Side-chain swaps in a nanobody against an FHA domain-containing protein

The site posed a problem of mixed chemistry: hydrophobic side chains lay among charged groups and loop backbone, so a binder had to cover the former without leaving the latter short of polar partners. The target was an FHA domain-containing protein from unclassified Acidobacteriota, possibly represented by a single domain. All structures and binding effects described here were computed, and none was measured in a laboratory.

Target sequence: MVPSGAEDSTVKATSFGRNLRLPAGKRVSLYVASGPEKGRTHVCKQPLVAIGRGNVDLVLEDPQVSQSHCVVEIMGERILLRDLGSTNGTYVNGRPVREVALEHMSEFRVGDHTIVLLVSPSEAPG

Starting nanobody: QVQLQESGGGLVQAGGSLRLSCAASGGTGGIENMAWFRQAPGKAREFAAGIDLDDGETDYEDSVKGRFTISRDNAKNTMYLQMNSLKPEDTAVYYCAAIEVWYRPETGKNPMNFYWGKGTQVTVSS

Predicted starting complex, target first:
Amino acid sequence: MVPSGAEDSTVKATSFGRNLRLPAGKRVSLYVASGPEKGRTHVCKQPLVAIGRGNVDLVLEDPQVSQSHCVVEIMGERILLRDLGSTNGTYVNGRPVREVALEHMSEFRVGDHTIVLLVSPSEAPG
Amino acid sequence: QVQLQESGGGLVQAGGSLRLSCAASGGTGGIENMAWFRQAPGKAREFAAGIDLDDGETDYEDSVKGRFTISRDNAKNTMYLQMNSLKPEDTAVYYCAAIEVWYRPETGKNPMNFYWGKGTQVTVSS
Repeated sequence: MVPSGAEDSTVKATSFGRNLRLPAGKRVSLYVASGPEKGRTHVCKQPLVAIGRGNVDLVLEDPQVSQSHCVVEIMGERILLRDLGSTNGTYVNGRPVREVALEHMSEFRVGDHTIVLLVSPSEAPG
Repeated sequence: QVQLQESGGGLVQAGGSLRLSCAASGGTGGIENMAWFRQAPGKAREFAAGIDLDDGETDYEDSVKGRFTISRDNAKNTMYLQMNSLKPEDTAVYYCAAIEVWYRPETGKNPMNFYWGKGTQVTVSS
């Protein structure tokens, strides 16, 4: 087992910084592929996209989802999914994660929702 | 829940200065990180400046470094952005952002909430 250095004792709080930026010429979207809100697409308009039941960027109506459950951190071409200390966890491939890199078509589960990360060419200038 | 109230926006001539304020109120956790993001017409919301309220460390997007200064008044939960040498390219809606954290060692988790303010318009005329 190789633990990540930042995750051994506590989940490091997400911090704002200049590395947070959307990828040039691309659109990042979150597609709800299953669950109560199946079919929704959220186009990411900022590089830090909170997911949860509360006042967040992608709102999921799900009692198993925390108010601020997880966040997608977009650092140009590098995209990370980070659990924000959620009660029920954030899952990739059936396993709870604290932080994991995402790629186009990566899936993750939050409550009863499966979400797919989509990275596509953008028609609009960035 | 934390409420964020921005103020200080307005119309200014190129080369001028403005000082934005963001007052945080409410909530039951600690505010550990705050930032200003901005959204120019037709563009995504982008990081401008951030401050870690625990150690005072700051970060700036390259195009504003040396012209903008982020600061805080922790006694009032208020963050400021001093914007000098303003350019027409700085025209945007400026959003305050904050991270609220609870330290709950009995659960082994530190839940977090993210908040966006409603924004304040800054317009820099040439």

Residues are numbered sequentially along each chain, not by an antibody scheme. In the starting model, the binder's CDR3 loop lay against target Leu48, Val71 and the stretch from Leu84 to Thr87, while framework and CDR residues surrounded target Phe16. Every swap was in the binder, and each mutant was built on and compared with the best design so far, called the reference.

(1) Glu32Met+Asp59Pro+Asn113Gln+Phe114Tyr was predicted to be strongly detrimental to binding. The mutant could not be placed reliably on the target. In the reference, CDR2 Asp59 formed a salt bridge with target Arg18, which proline cannot do. In CDR3, Asn113 rested on target Ser68 and Phe114 covered a hydrophobic patch including target Leu48, Val71 and Leu84, whereas CDR1 Glu32 had no lasting contact. Losing the salt bridge was one plausible cause, but no swap was isolated.

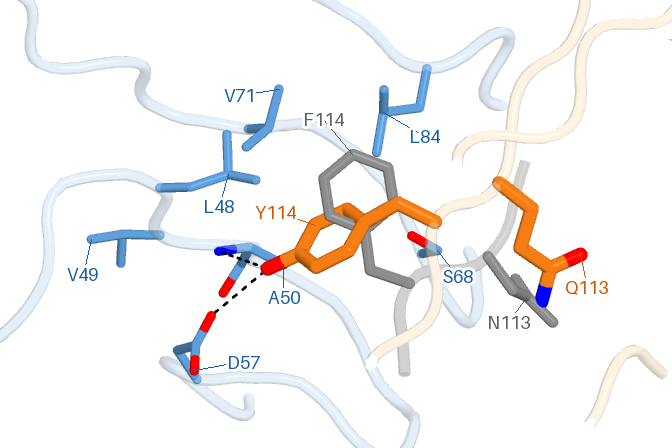
Phe114Tyr and Asn113Gln near target Leu48, Ser68, Val71 and Leu84, with old side chains in gray, new ones in orange and target residues in blue. Only one of the repeated predictions is pictured each time, with dashes for its possible hydrogen bonds; the text counts only contacts that most of the models share.

(2) Lys109Thr lowered the predicted affinity. In CDR3, Lys109 had lain against target Gly85 and hydrogen-bonded to the backbone of target Ser86 and Thr87; threonine only grazed Gly85. The short, branched side chain probably lacked the reach to serve this loop. The starting design remained the reference.

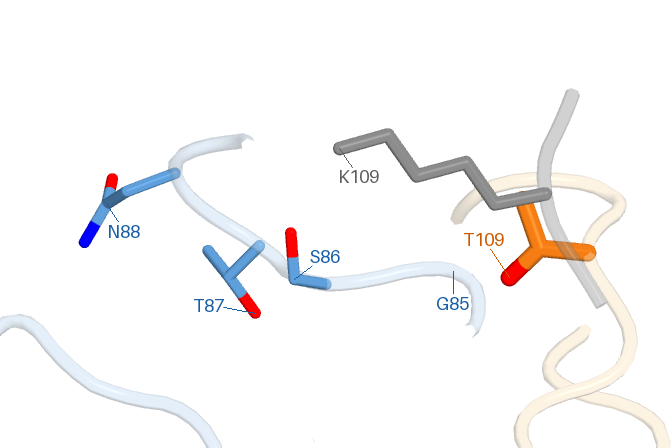
Lys109Thr with target Gly85, Ser86, Thr87 and Asn88.

(3) Carrying Glu57Asp+Ile99His+Pro111Lys+Phe114Tyr, the binder was predicted to bind better than the reference. In CDR3, Pro111 had only brushed the target, whereas Lys111 hydrogen-bonded to the backbone of target Ser68 and Leu84. Tyr114 still covered target Leu48, Val71 and Leu84, reached target Phe16 and hydrogen-bonded to target Glu73, although Phe114's contacts with target Thr14, Ala50 and Ser68 were lost. His99 kept isoleucine's contact with target Phe16 but not with Thr14, and CDR2 position 57 stayed free of steady contacts. The pose also shifted, moving binder Phe37 and Phe47 off target Phe16. The new hydrogen bonds may have supplied the gain, but credit could not be divided. All four swaps were carried forward.

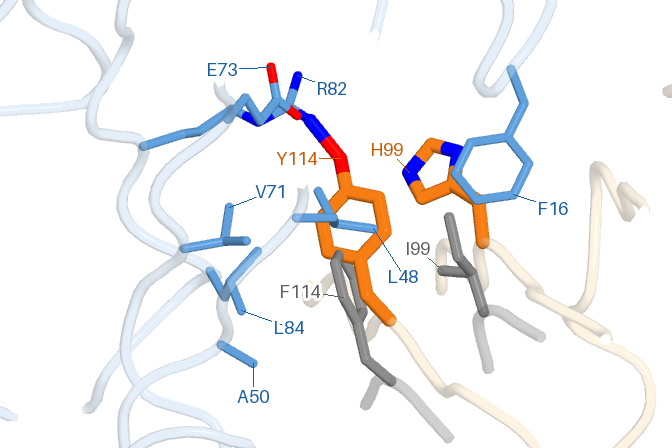
Phe114Tyr and Ile99His with target Phe16, Leu48, Val71, Glu73, Arg82 and Leu84.

(4) The modeled complex suggested that Gly29Ser left binding essentially unchanged. Neither residue at this CDR1 position made steady contact with the target, so the added hydroxyl had no evident partner there. The swap was not kept.

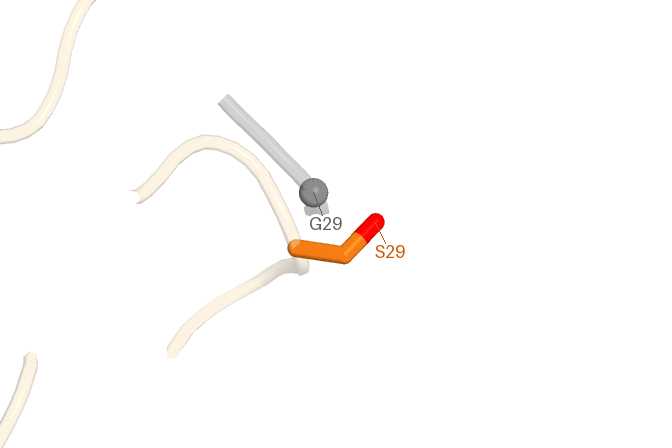
Gly29Ser, with no target residue close enough to be drawn.

(5) Ala98Gly+Met112Leu was likely a large setback for predicted binding. Leu112 in CDR3 preserved the backbone hydrogen bond and side-chain contact with target Leu84, but lost methionine's contact with target Arg82. Position 98 only skimmed target Phe16 before and after. Leucine's shorter reach, or added flexibility from glycine at the base of CDR3, may have mattered, though the modest contact changes did not account for so large a drop.

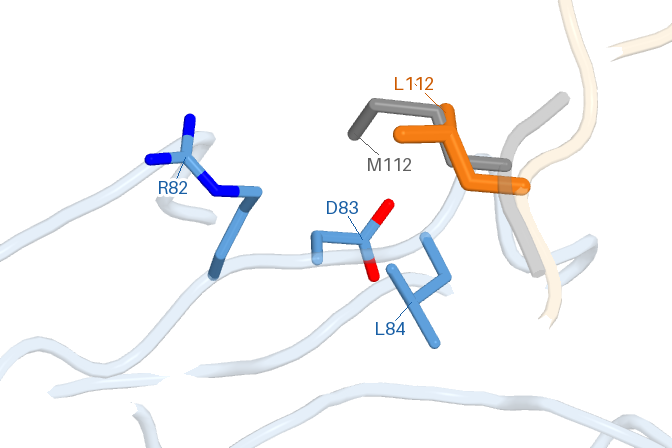
Met112Leu with target Arg82, Asp83 and Leu84.

(6) For binding to the target, Lys111Leu+Tyr114Phe was computed to be highly detrimental. No dependable binding arrangement emerged. The pair removed the amine of Lys111, a residue that had hydrogen-bonded to the target backbone at Ser68 and Leu84, and the Tyr114 hydroxyl that had engaged target Glu73. Phenylalanine had been accommodated in the starting design, so the ring alone was an unlikely explanation; the combined loss of polar groups may have been responsible.

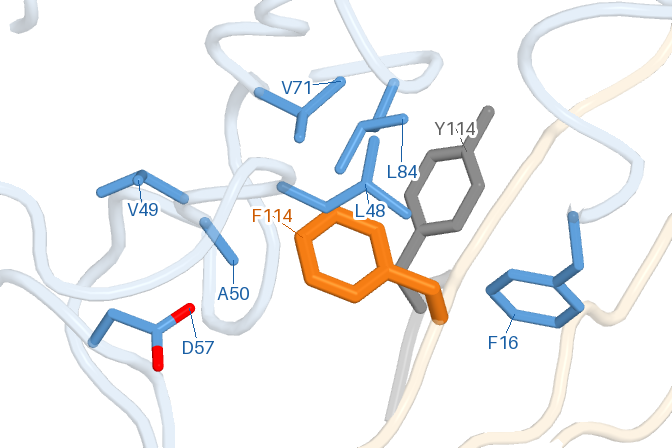
Tyr114Phe with target Phe16, Leu48, Ala50, Val71 and Leu84.

(7) Thr58Met+Lys111Arg+Met112Val+Tyr114Met sent the predicted affinity sharply down. The mutant's position on the target was uncertain. Thr58 in CDR2 had made no steady contact, but the other swaps all altered the CDR3 segment lying on target Leu84. Arginine kept the charge at 111 in a bulkier form, valine shortened the side chain that had reached target Arg82, and methionine at 114 offered neither ring nor hydroxyl. Their separate effects were unknown.

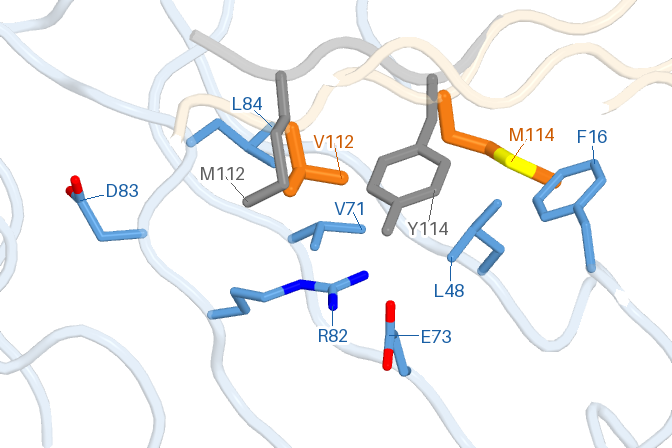
Tyr114Met and Met112Val, overlaid on the reference pose, with target Phe16, Leu48, Val71, Glu73, Arg82 and Leu84.

(8) With Thr107Asp+Asn110Lys, the binder was expected to bind better than the reference. Direct contacts did not explain this: CDR3 position 107 had no stable partner in either form, and Lys110 only brushed target Leu84 and Gly85, much as asparagine had brushed Gly85. The pose shifted, however. Framework Phe37 returned to target Phe16 from Gly17 and Leu20, framework Ala44 and Arg45 gained contact with target Lys45, and binder Asp59 lost a hydrogen bond to target Ser15. The benefit may therefore have been indirect. Both swaps entered the reference.

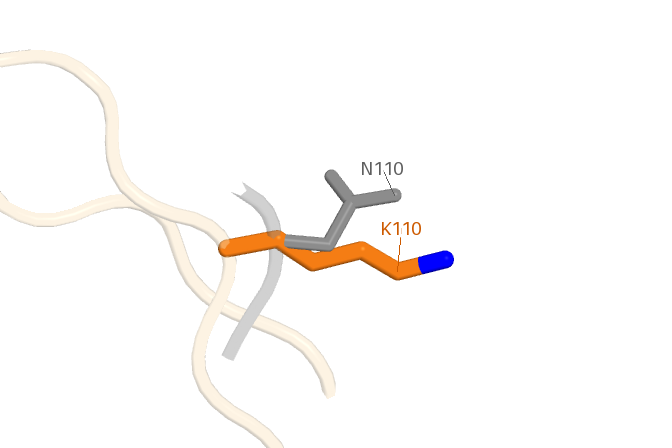
Asn110Lys, with no target residue near enough to appear.

(9) The modeled complex suggested that Met112Glu tightened binding. Glutamate retained the backbone hydrogen bonds to target Ser68 and Leu84 and still lay against Leu84. Where methionine had simply rested on target Arg82, the carboxylate formed a salt bridge with it. Framework Trp116 also gained contact with target Gln46. This single swap pointed to charge pairing, by a side chain of similar reach, as the likely benefit. The mutant became the reference, in which binder Tyr114 hydrogen-bonded to target Arg82.

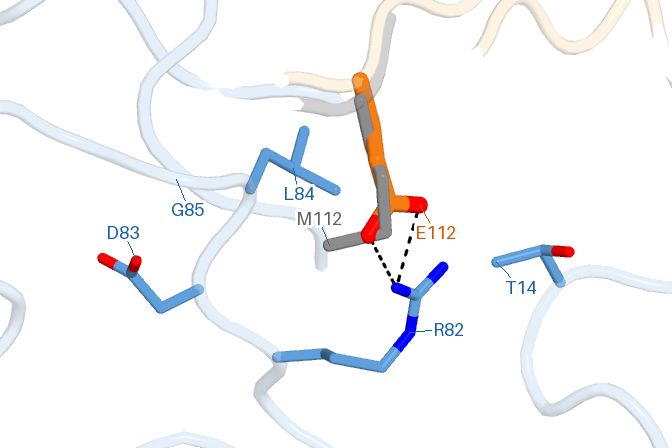
Met112Glu with target Thr14, Arg82, Asp83, Leu84 and Gly85.

(10) Tyr114Glu was predicted to be a severe setback. The model gave no trustworthy placement. Tyrosine had covered target Phe16, Leu48, Val71 and Leu84 as well as bonding to Arg82. Glutamate removed the ring and would have brought a negative charge into that hydrophobic patch, near target Glu73, which probably outweighed any attraction to Arg82.

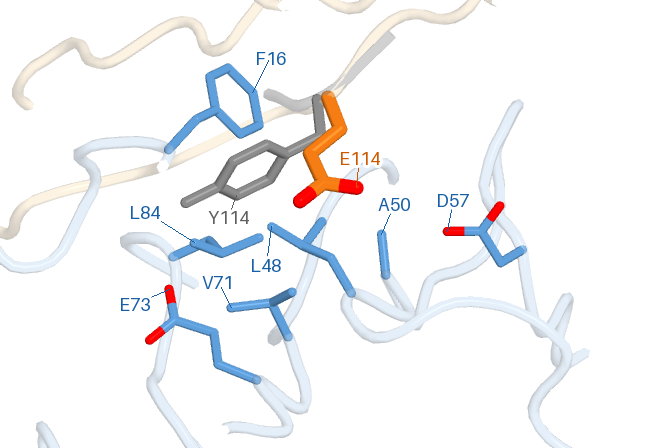
Tyr114Glu, overlaid on the reference pose, with target Phe16, Leu48, Val71, Glu73 and Leu84.

(11) Ala35Glu+Asp59Met was strongly detrimental to modeled binding. The complex was left poorly defined. Ala35 in CDR1 had sat against target Phe16, where a larger, charged side chain would be hard to accommodate. Asp59 had formed a salt bridge with target Arg18 and a hydrogen bond to its backbone, and methionine could not replace that carboxylate. Either swap could have caused the drop.

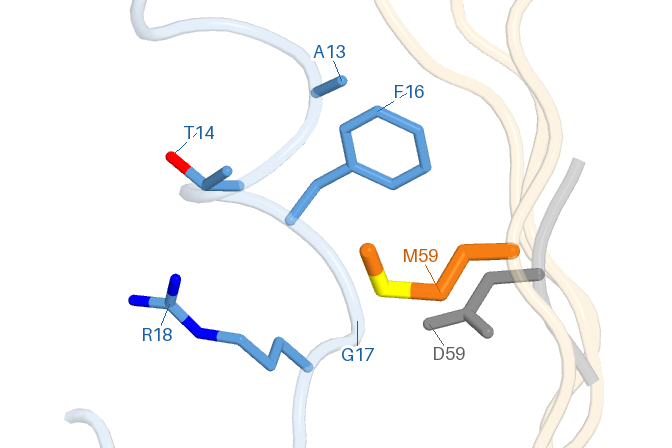
Asp59Met with target Thr14, Phe16, Gly17 and Arg18.

(12) Asn33Ala left the predicted affinity about level. Both residues at this CDR1 position lay against target Phe16, suggesting that the amide contributed little and a methyl group sufficed. The reference was unchanged.

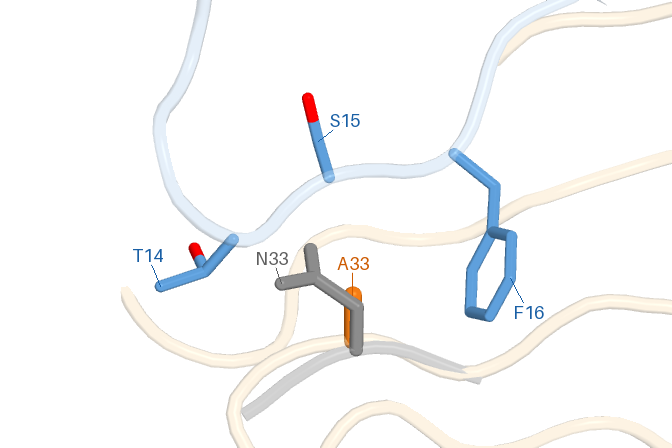
Asn33Ala with target Thr14, Ser15 and Phe16.

(13) Carrying Ala98Pro, the binder was predicted to bind far worse than the reference. It found no well-supported position on the target. Ala98 had made only glancing contact with target Phe16, too little to explain the result. Proline removes a backbone NH and restricts the chain, so it may have distorted the base of CDR3, between binder Ala97 and His99, which both touched that ring.

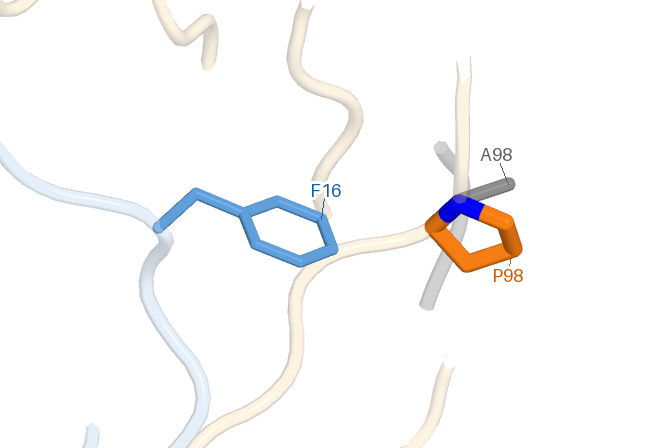
Ala98Pro, overlaid on the reference pose, with target Phe16.

(14) According to the modeled complex, Met34Trp+Asn113Ser did not appreciably change binding. Tryptophan at CDR1 position 34 grazed target Phe16, as methionine had. Ser113 lost asparagine's hydrogen bond to target Ser68 and kept only a slight contact. That bond appeared dispensable, unless the swaps offset each other. Neither was retained.

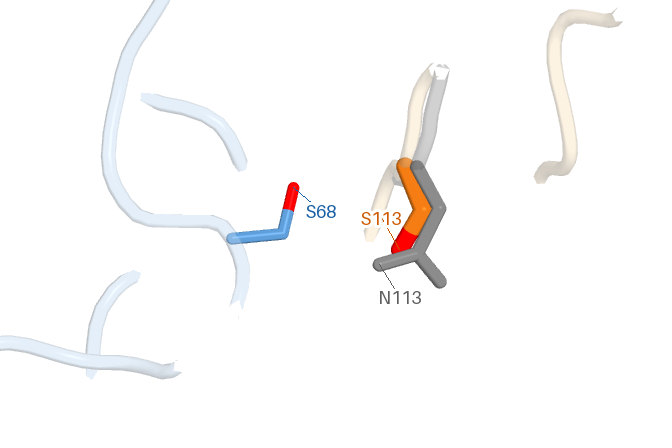
Asn113Ser with target Ser68.

(15) Asp54Glu+Lys110Arg+Glu112Gln+Tyr114Trp was likely a major setback for computed binding. No credible complex was obtained. Asp54 in CDR2 had no steady contact and Lys110 only marginal ones, which made the other swaps the more probable causes. Glutamine removed the charge paired with target Arg82, while tryptophan enlarged the ring over the hydrophobic patch and lacked tyrosine's hydroxyl. Neither was tested alone.

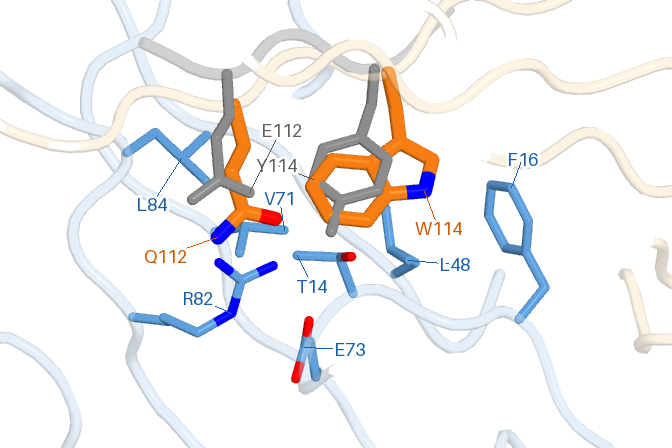
Tyr114Trp and Glu112Gln, overlaid on the reference pose, with target Phe16, Leu48, Val71, Arg82 and Leu84.

(16) Asp59Glu+Arg104Lys+Lys110Leu+Tyr114Phe was predicted to be very detrimental to binding. The binding mode was again unresolved. Glu59 kept the charge but lengthened the side chain, possibly upsetting the fit with target Arg18, and Phe114 lacked the hydroxyl that had engaged target Arg82. Arg104 and Lys110 in CDR3 had made little or no contact. Several chemically conservative swaps were involved, and blame could not be assigned to any one.

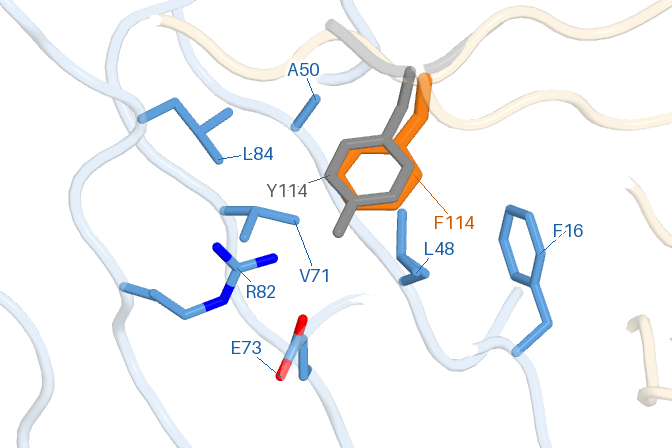
Tyr114Phe, overlaid on the reference pose, with target Phe16, Leu48, Val71, Glu73, Arg82 and Leu84.

(17) Tyr114Ser cut the predicted affinity steeply. The mutant could not be positioned with any certainty. Serine kept a hydroxyl, but was presumably too short either to cover target Phe16, Leu48, Val71 and Leu84 or to reach Arg82. Together with Tyr114Glu, this suggested that the position needed its ring.

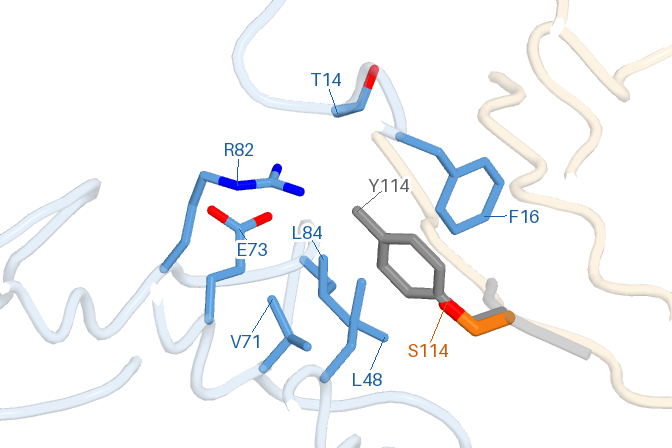
Tyr114Ser, overlaid on the reference pose, with target Phe16, Leu48, Val71, Arg82 and Leu84.

(18) With Ala35Pro, the binder was expected to bind worse than the reference. Proline still lay against target Phe16, but the salt bridge between binder Asp52 in CDR2 and target Lys12 disappeared. Proline may have strained the local backbone and displaced neighboring residues. The swap was not adopted.

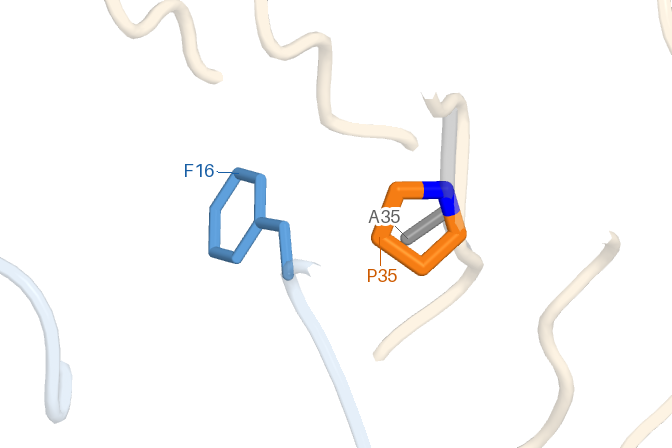
Ala35Pro with target Phe16.

The best design overall was mutant 9, which carried Glu57Asp+Ile99His+Thr107Asp+Asn110Lys+Pro111Lys+Met112Glu+Phe114Tyr relative to the start. It was predicted to bind far better than the starting nanobody, with a confidently modeled interface.

Final nanobody: QVQLQESGGGLVQAGGSLRLSCAASGGTGGIENMAWFRQAPGKAREFAAGIDLDDGDTDYEDSVKGRFTISRDNAKNTMYLQMNSLKPEDTAVYYCAAHEVWYRPEDGKKKENYYWGKGTQVTVSS

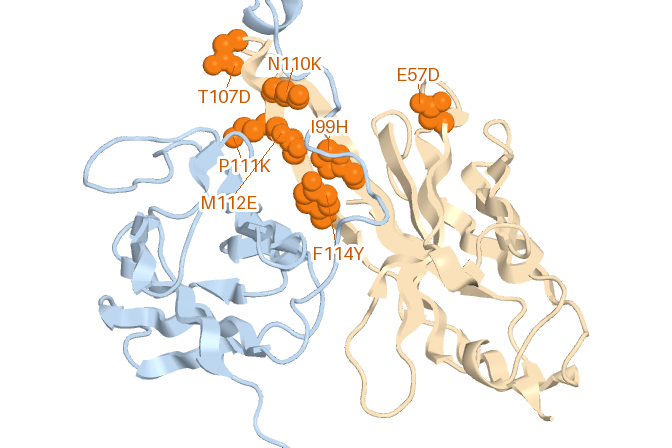
The whole final complex, with the target in pale blue, the binder in pale orange and side chains that differ from the start as orange spheres.

For this target, the predictions favored hydrophobic cover bordered by well-placed polar groups, much of it supplied by CDR3. Single swaps gave the clearest support for tyrosine at binder position 114 over target Phe16, Leu48, Val71 and Leu84, glutamate at 112 paired with target Arg82, and lysine at 109 reaching the backbone of the target's Gly85 loop. Lysine at 111 on that loop and aspartate at 59 against target Arg18 also appeared useful, although both were changed only in combinations. Around target Phe16, the models favored alanine at binder positions 35 and 98 and retained the framework rings Phe37 and Phe47, while positions 29, 33, 34 and 113 tolerated the swaps tried. The predictions argued against a small or acidic residue at 114, shortening Lys109, introducing proline at 35 or 98 and, less certainly, removing the acidic partners of target Arg18 and Arg82.